# Varying a minibinder against a thioesterase domain-containing protein

The surface this binder covers is a patch of strands and adjoining loops on a thioesterase domain-containing protein from Alphaproteobacteria. The strands expose leucine, isoleucine and phenylalanine side chains among charged neighbors, while the loops present threonine, glycine, proline and arginine. The binder is a helical protein of 87 residues.

Target sequence: MSEAERNFVISEPDPEFPDWKIWQLNDPDCYNSFLGKMIVRRGGNGLDDDVARVRMFPERKHRNLGDAVHGGTMMGFIDCSLFAAMRVLELGPSGYAVTLELQTHFLGSARMDEPLEAQVEITRETGRFLFMRGLVVQGENGDDNMASFTAIVKKAPRQKTDLQ

Starting binder: SAELVAQTKEEYEKVAASGNAEEFAEHMVKQDNLYMEMVAENGGSPSGEDIVAVDDLLDELWELTKQLPVEDQVEVIQLIRERYLSQ

Folding the sequences together gives this model.
Amino acid sequence: MSEAERNFVISEPDPEFPDWKIWQLNDPDCYNSFLGKMIVRRGGNGLDDDVARVRMFPERKHRNLGDAVHGGTMMGFIDCSLFAAMRVLELGPSGYAVTLELQTHFLGSARMDEPLEAQVEITRETGRFLFMRGLVVQGENGDDNMASFTAIVKKAPRQKTDLQ
Amino acid sequence: SAELVAQTKEEYEKVAASGNAEEFAEHMVKQDNLYMEMVAENGGSPSGEDIVAVDDLLDELWELTKQLPVEDQVEVIQLIRERYLSQ
Repeated sequence: MSEAERNFVISEPDPEFPDWKIWQLNDPDCYNSFLGKMIVRRGGNGLDDDVARVRMFPERKHRNLGDAVHGGTMMGFIDCSLFAAMRVLELGPSGYAVTLELQTHFLGSARMDEPLEAQVEITRETGRFLFMRGLVVQGENGDDNMASFTAIVKKAPRQKTDLQ
Repeated sequence: SAELVAQTKEEYEKVAASGNAEEFAEHMVKQDNLYMEMVAENGGSPSGEDIVAVDDLLDELWELTKQLPVEDQVEVIQLIRERYLSQ
């Protein structure tokens, strides 16, 4: 794998969900691979095109002892969704940012037999910071709120290589 | 401009010496806003010796924040949030 391909998001249309693109890093041993298949899109289902929608599909390894999605999986999925949102909304390369703060309110027991969908909005963008908020939803029309979150992501400094 | 970069560096040194979370957060917001203004004046391009210099000082302040007591590091993040979201 060339250096140009390391840590790049593979963003191709998903054959199973044609309006969605696969969101995948080139490294199968990264944390994102633990979450399994992830797909992304902008807007749809009545949402503005500046809302990023990210889905994952829970597997047995993601469940808690009560047969719901583990809270740690939810937090990991939300964190990964921040970076997927940056990519799909074209806010810079996701590999050059770090989460400074993530606050989550768990509103319901997320179900193992349905996708999780994070709906991510940018509340403010500055030179170094992205302020984000969103919901994790389930249900046929995304009507069930499983979590609410806010986050601050710090964008990496521009590298000298971008100038050369 | 080179004068703005020199002024920014002088302010950075005073803030760094203070060790004060409120001053760190305020200067970080000010410097981030200056960076954005300089990029806008440069046609949206982040290229340029002066822009890179301001960007580097912002990184230095952020790295210095990691040397504060943990409670102050958390406070810097909270103050940055408040400063940007209260506007």

All structures and binding effects described here are computed, and none has been tested by experiment. Each step makes substitutions in the incumbent, the best design so far. Residues numbered up to 87 belong to the binder, and those numbered 100 or higher belong to the target.

At the start, binder helix 2 lies against the target loop from Thr126 to Arg128. Helix 3 reaches from Arg128 to Leu100, and helix 4 covers the strands around Phe129 and Phe131.

1. The first step combines Ser47Val, Val52Met and Arg81Met. Ser47, in a loop, and Val52, in helix 3, have no lasting contact with the target, while Arg81 in helix 4 forms a salt bridge with Glu101 and rests on Phe131 and Ile152. The variant scores below the starting design, which remains the incumbent. No reliable bound arrangement emerges. Methionine cannot pair with the charge of Glu101, which may contribute, but the other substitutions could also matter.

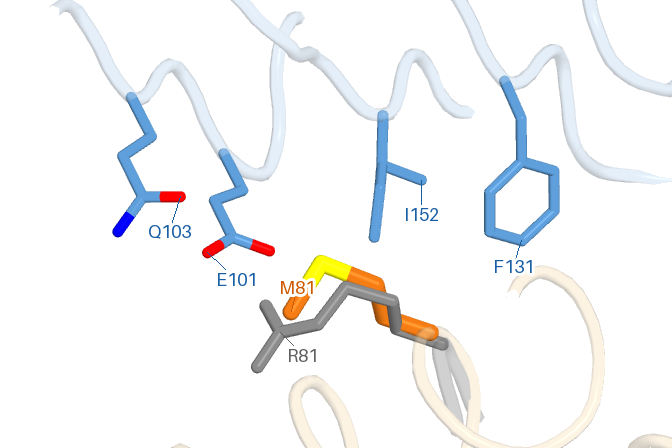
Arg81Met is shown near target Glu101, Phe131 and Ile152, with the old side chain gray, the new one orange and target residues blue. Dashes in these pictures mark polar contacts in a single prediction; the text follows the consensus of the predictions, so the two can differ.

2. Ile80Val and Tyr84Thr both shorten side chains in helix 4. Ile80 touches Phe129, and Tyr84 lies against Arg124, Thr126, Phe129 and Phe131, with a backbone hydrogen bond to Arg124. The predicted effect is negative, and neither is kept. Val80 still reaches Phe129, but Thr84 loses Thr126 and Phe129, suggesting that a small side chain covers this patch less well than a ring.

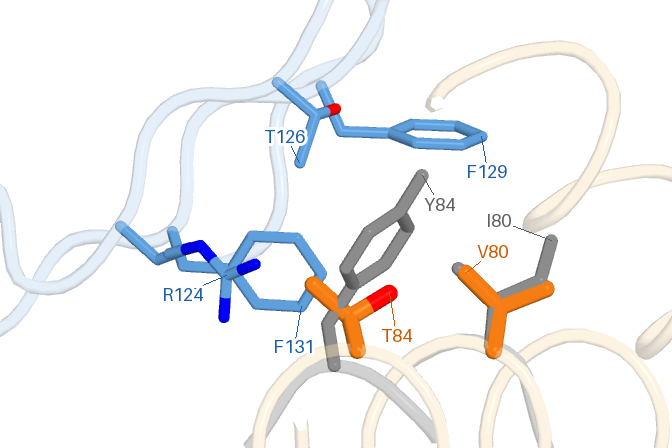
Tyr84Thr and Ile80Val appear with target Arg124, Thr126, Phe129 and Phe131.

3. Next come Trp62Gln, Ile77His and Arg81Thr. Trp62 in helix 3 sits against Leu100, Phe129 and Lys154; Ile77 in helix 4 grazes Leu100, Glu101 and Ile152; and Arg81 pairs with Glu101. This variant is expected to be a much weaker binder and is set aside. Its placement on the target is uncertain. Giving up both a broad nonpolar ring and a salt bridge is a plausible cause.

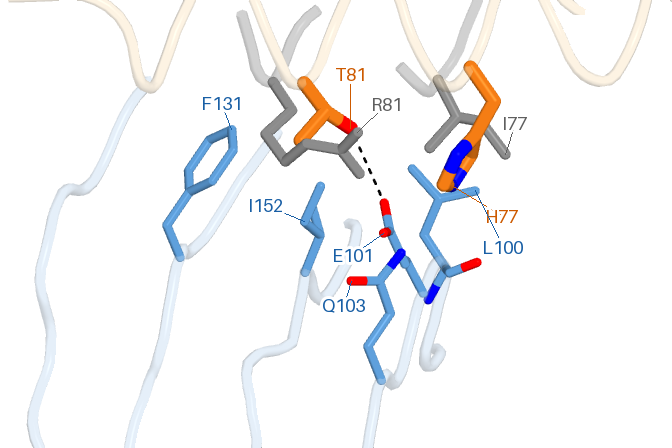
Arg81Thr and Ile77His are drawn beside target Leu100, Glu101, Phe131 and Ile152.

4. Gly19Glu and Pro46Tyr alter loops, and Glu49Pro alters helix 3. Of the original residues, only Pro46 consistently touches the target, at Arg158. Predicted binding is essentially unchanged, so the incumbent stays. None of the new side chains settles against the target, which suggests that these positions contribute little in this design.

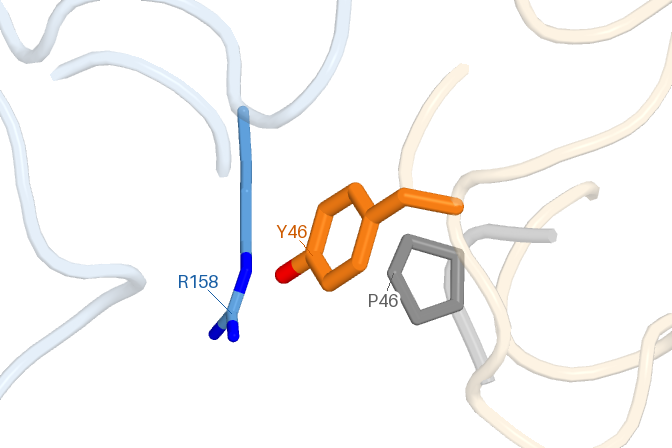
Pro46Tyr is shown with target Arg158.

5. Asp32Tyr is paired with Trp62Tyr. Asp32, in helix 2, hydrogen bonds to Thr126 and to the backbone of Gly127 and Arg128, while Trp62 covers Leu100, Phe129 and Lys154. The pair scores far below the incumbent and is dropped. No dependable complex is available to inspect. A short carboxylate is well suited to accepting hydrogen bonds from a loop backbone, and tyrosine probably cannot copy that fit, though the smaller ring at position 62 may also cost something.

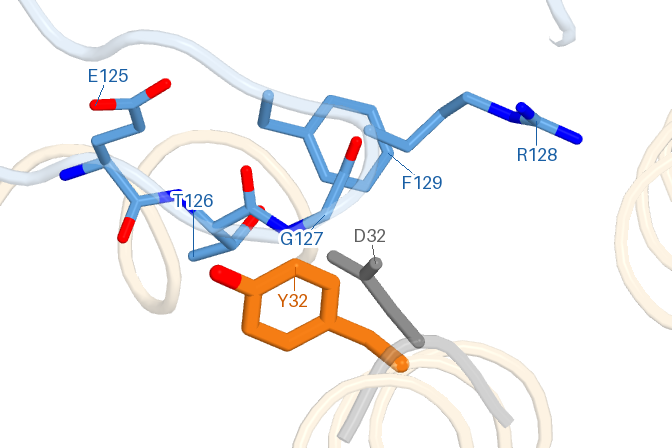
Asp32Tyr, overlaid on the earlier design's pose, is shown with target Glu125 through Phe129.

6. This step makes Asp32Lys, Met36Tyr and Leu58Asp. All face the same target loop: Asp32 hydrogen bonds to it, Met36 in helix 2 touches Thr126 and Gly127, and Leu58 in helix 3 leans on Arg128. Together they are expected to reduce affinity sharply, and none is retained. The binder cannot be placed with confidence. Lysine would put a positive charge beside Arg128 and remove a hydrogen bond acceptor, a likely part of the problem.

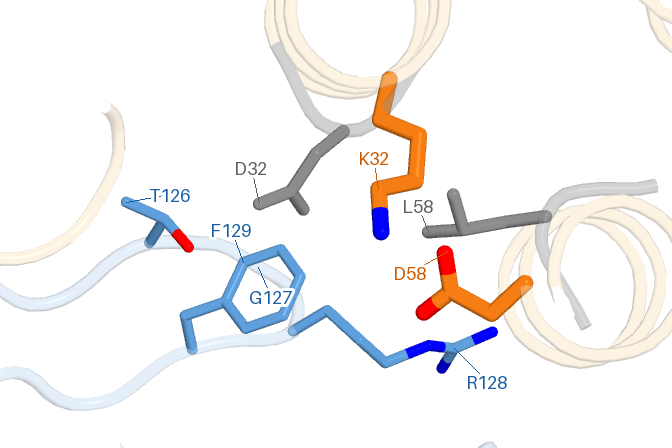
Asp32Lys and Leu58Asp are superimposed on the earlier design's pose beside target Thr126 through Phe129.

7. Ser47Asp and Asp55Glu are made together. Loop residue Ser47 has no regular partner, while Asp55 in helix 3 holds Arg128 through a salt bridge and a backbone hydrogen bond. The variant scores above the incumbent and replaces it. Asp47 now forms a salt bridge with Arg158, and Glu55 lies against both Arg128 and Arg158, pairing with each. The added negative charge and the longer reach of glutamate probably suit these arginines, although their separate shares are unknown.

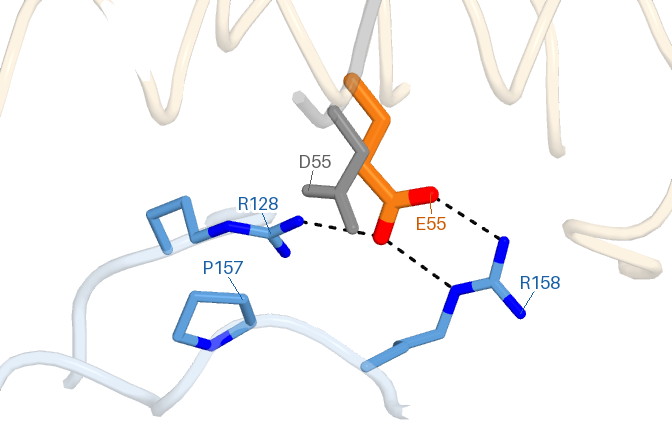
Asp55Glu appears with target Arg128, Pro157 and Arg158.

8. Glu55Asp reverses one of those substitutions, accompanied by Tyr84Leu. In the incumbent, Glu55 spans Arg128 and Arg158, and Tyr84 rests on Thr126 and Phe131. A weaker binder is expected, so Glu55 and Tyr84 stay. Asp55 pairs with Arg128 but no longer with Arg158, whereas Leu84 touches Thr126, Phe129 and Phe131. The shorter acid is a reasonable suspect, but losing the aromatic ring may matter too.

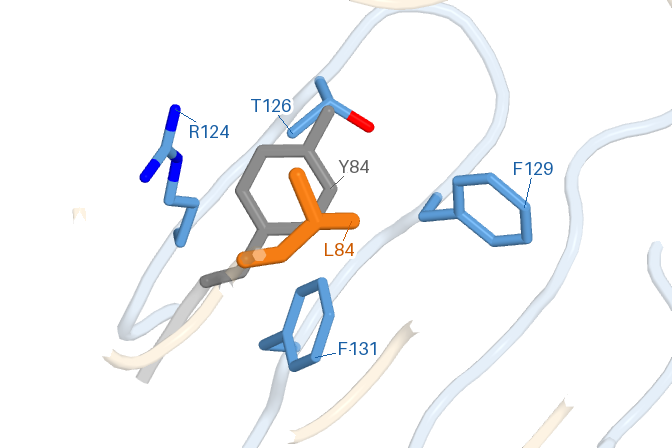
Tyr84Leu is drawn with target Arg124, Thr126, Phe129 and Phe131.

9. The substitutions here are Asp47Asn, Ile77Leu and Tyr84Phe. Asp47 pairs with Arg158, Ile77 only brushes Leu100 and Ile152, and Tyr84 contacts Thr126 and Phe131. The predicted effect is positive, and all three enter the incumbent. Leu77 settles onto Leu100, while Phe84 meets Thr126, Phe129 and Phe131 and makes a backbone hydrogen bond to Arg124. Asn47 holds Arg158 by a hydrogen bond, and binder Asp59 gains a salt bridge with Lys154. Closer nonpolar packing on the strands may outweigh the charge pair given up at position 47.

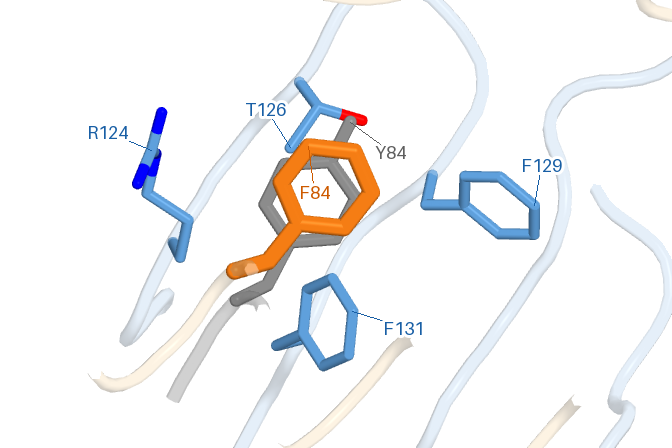
Tyr84Phe is shown among target Arg124, Thr126, Phe129 and Phe131.

10. Asn47Asp is combined with Leu61Ser and Arg81Lys. Asn47 hydrogen bonds to Arg158, Leu61 in helix 3 has no persistent target contact, and Arg81 pairs with Glu101 while touching Ile152. The set is expected to enhance affinity and is carried forward. Asp47 restores the salt bridge with Arg158. Lys81 keeps the contacts of arginine and adds Phe131, binder Gln78 gains a hydrogen bond to Glu101, and Ser61 stays out of contact. The restored charge pair, the fit of lysine or both could explain the gain.

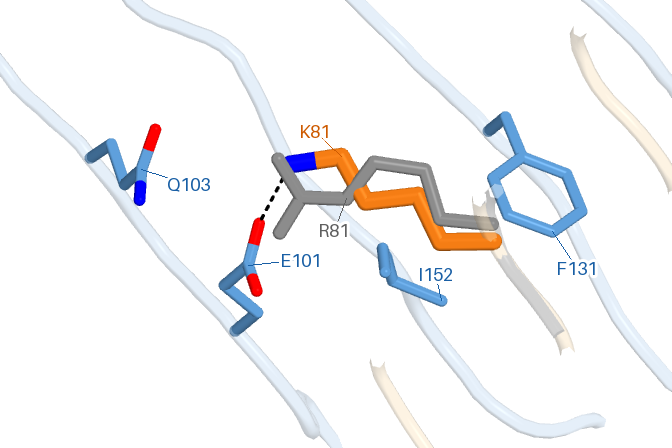
Arg81Lys appears beside target Glu101, Gln103, Phe131 and Ile152.

11. Asp32Gly, Glu55His and Leu58Arg change the residues around target Arg128. Asp32 bonds to its backbone, Glu55 pairs with it and with Arg158, and Leu58 lies against it. The result scores far below the incumbent and is discarded. No convincing binding position is found. Removing two acids and adding a base probably makes this face of the binder a poor match for the arginines.

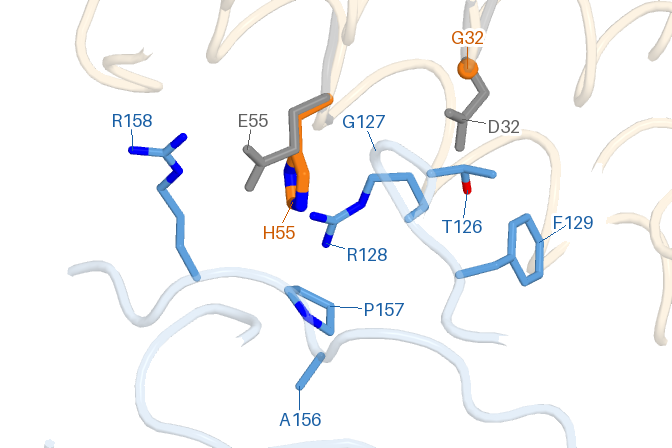
Asp32Gly and Glu55His are laid onto the earlier design's pose near target Thr126, Gly127, Arg128 and Arg158.

12. Glu55Lys comes with Phe84Gly. Glu55 bridges Arg128 and Arg158, and the Phe84 ring covers Thr126 and Phe131. The predicted effect is strongly negative, leaving the incumbent in place. The new contacts cannot be read reliably. Lysine would be likely to repel the arginines, while glycine removes the ring and tends to destabilize a helix.

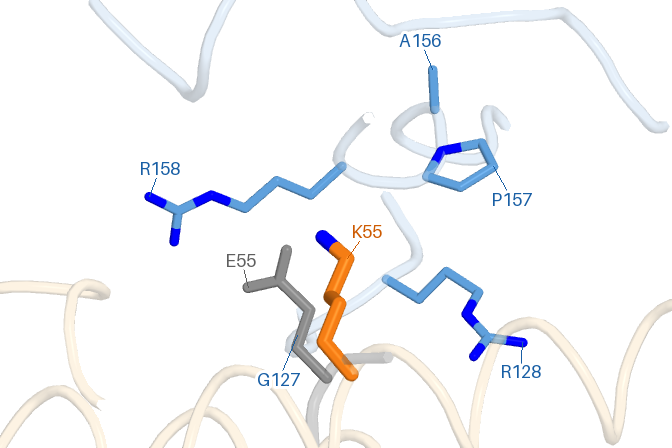
Glu55Lys is drawn with target Arg128, Pro157 and Arg158.

13. This step introduces Pro46Asp and Ile80Asn. Pro46 makes a backbone hydrogen bond to Arg158, and Ile80 sits on Phe129. The variant is expected to be a much weaker binder and is not kept. Asp46 retains the backbone bond and forms a salt bridge with Arg158, but Asp47 loses its own, so the charge pair merely moves. Asn80 hardly reaches Phe129, and binder Met28 loses contact with that ring. Poorer nonpolar cover of Phe129 is a likely cost.

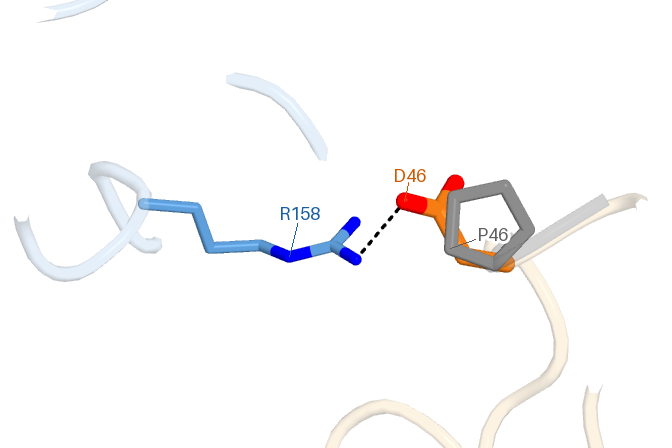
Pro46Asp is shown next to target Arg158.

14. Asn33Asp, Ile80Leu and Lys81Arg each exchange a residue for a close relative. Asn33 in helix 2 skims Arg124, Ile80 touches Phe129, and Lys81 pairs with Glu101 while lying on Phe131 and Ile152. The combination is expected to reduce affinity greatly, and the incumbent stands. Asp33 has no stable contact, Leu80 still meets Phe129, and Arg81 keeps Glu101 and Ile152 but loses Phe131. Binder Leu77 also leaves Ile152. These modest shifts do not explain so large a drop.

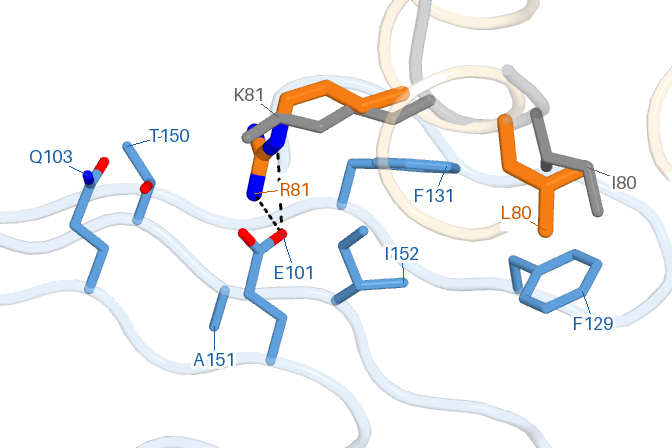
Lys81Arg and Ile80Leu appear with target Glu101, Phe129, Phe131 and Ile152.

15. Pro46Leu is tried with Asp56Ser. Pro46 has its backbone hydrogen bond to Arg158, whereas Asp56 in helix 3 has no consistent target partner. The variant scores below the incumbent and is dropped. Leu46 preserves the hydrogen bond and also rests against Arg158, so the contacts offer no clear reason. A more flexible loop, or less negative charge near the target's arginines, might be responsible.

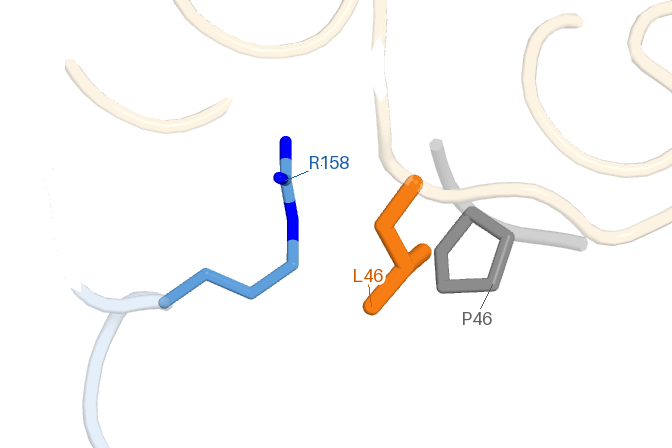
Pro46Leu is drawn beside target Arg158.

16. Asp32Pro is joined by Gln87Trp. Asp32 hydrogen bonds to the loop from Thr126 to Arg128, and Gln87, at the binder's C terminus, hydrogen bonds to Arg124. A far weaker binder is expected, and neither substitution is adopted. The bound geometry is unresolved. Proline lacks the carboxylate and can distort helix 2, making it the likelier cause, although tryptophan is not tested alone.

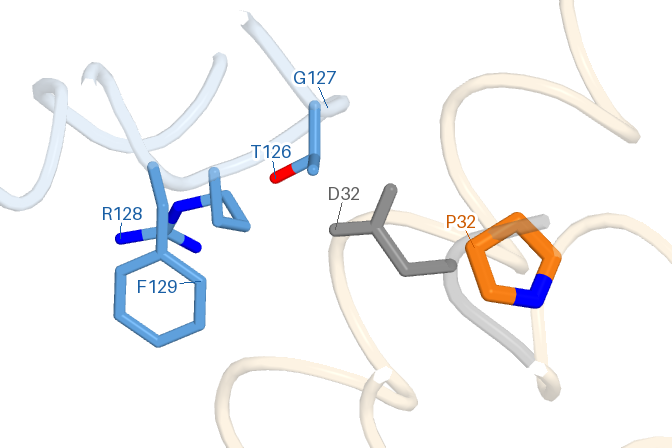
Asp32Pro is shown with target Thr126, Gly127, Arg128 and Phe129.

17. Asp32Trp, Pro46Asp and Phe84Asp affect separate parts of the interface. Asp32 bonds to the Thr126 loop, Pro46 bonds through its backbone to Arg158, and Phe84 lies on Thr126 and Phe131. This variant scores far below the incumbent, which is retained. It yields no trustworthy complex. Tryptophan may crowd the loop, and aspartate at position 84 would bring a charge against a largely nonpolar patch.

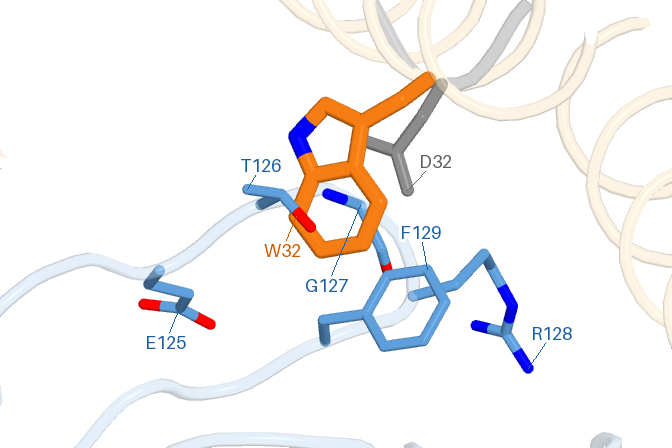
Asp32Trp, placed on the earlier design's pose, appears with target Glu125 through Phe129.

18. Pro46Tyr accompanies Leu77Ile and Ile80Leu. Pro46 bonds to Arg158 through its backbone, Leu77 contacts Leu100 and Ile152, and Ile80 contacts Phe129. The predicted effect is negative, so the incumbent is unchanged. Tyr46 leans on Arg158 without the backbone bond, and Asp47 loses its salt bridge. Ile77 makes only glancing contact with the strands, while Leu80 stays on Phe129. Looser packing at position 77 and a disturbed hold on Arg158 could both contribute.

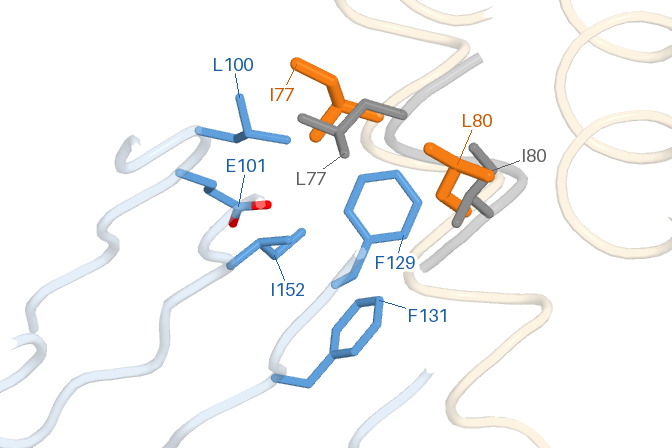
Leu77Ile and Ile80Leu are drawn with target Leu100, Glu101, Phe129, Phe131 and Ile152.

The best design overall is the one from step 10, which scores far above the start. It carries Ser47Asp, Asp55Glu, Leu61Ser, Ile77Leu, Arg81Lys and Tyr84Phe, and its interface is predicted with confidence.

Final binder: SAELVAQTKEEYEKVAASGNAEEFAEHMVKQDNLYMEMVAENGGSPDGEDIVAVEDLLDESWELTKQLPVEDQVEVLQLIKERFLSQ

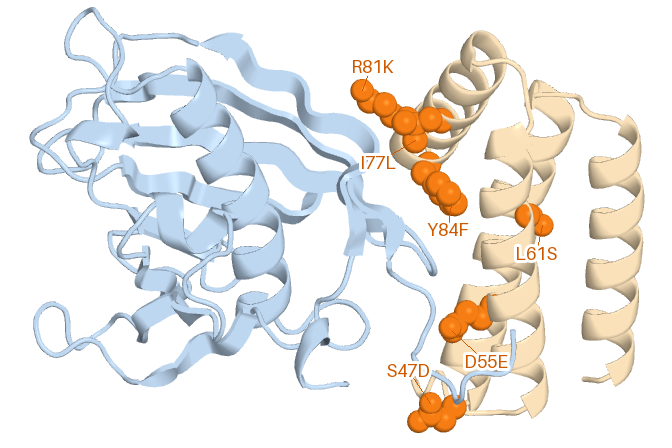
The whole final complex is shown with the target pale blue, the binder pale orange and the side chains that differ from the start as orange spheres.

Against this target, the predictions favor acidic side chains facing the loops and nonpolar ones covering the strands. Because substitutions are always made in groups, the preference at any single position is an inference.

On the loop side, the favored binder has a short hydrogen bond acceptor, Asp32, against Thr126 and the backbone of Gly127 and Arg128. Glu55 is long enough to reach both Arg128 and Arg158, Asp47 pairs with Arg158, and Asp59 pairs with Arg128 and Lys154. Leu58 lies along Arg128, and no variant replacing Pro46 scores above its incumbent.

On the strands, the predictions favor a broad ring, Trp62, over Leu100 and Phe129, with Leu77 on Leu100 and Ile152, Ile80 on Phe129, and Phe84 on Phe131 and nearby Thr126. Target Glu101 calls for a positive partner at position 81, where the best design has lysine.

The substitutions to avoid, by these predictions, are those that replace Asp32, put positive charge at positions 55 or 58, or place small or polar side chains at positions 62, 80 or 84. Even exchanges between leucine and isoleucine deserve care, since the favored arrangement has leucine at 77 and isoleucine at 80.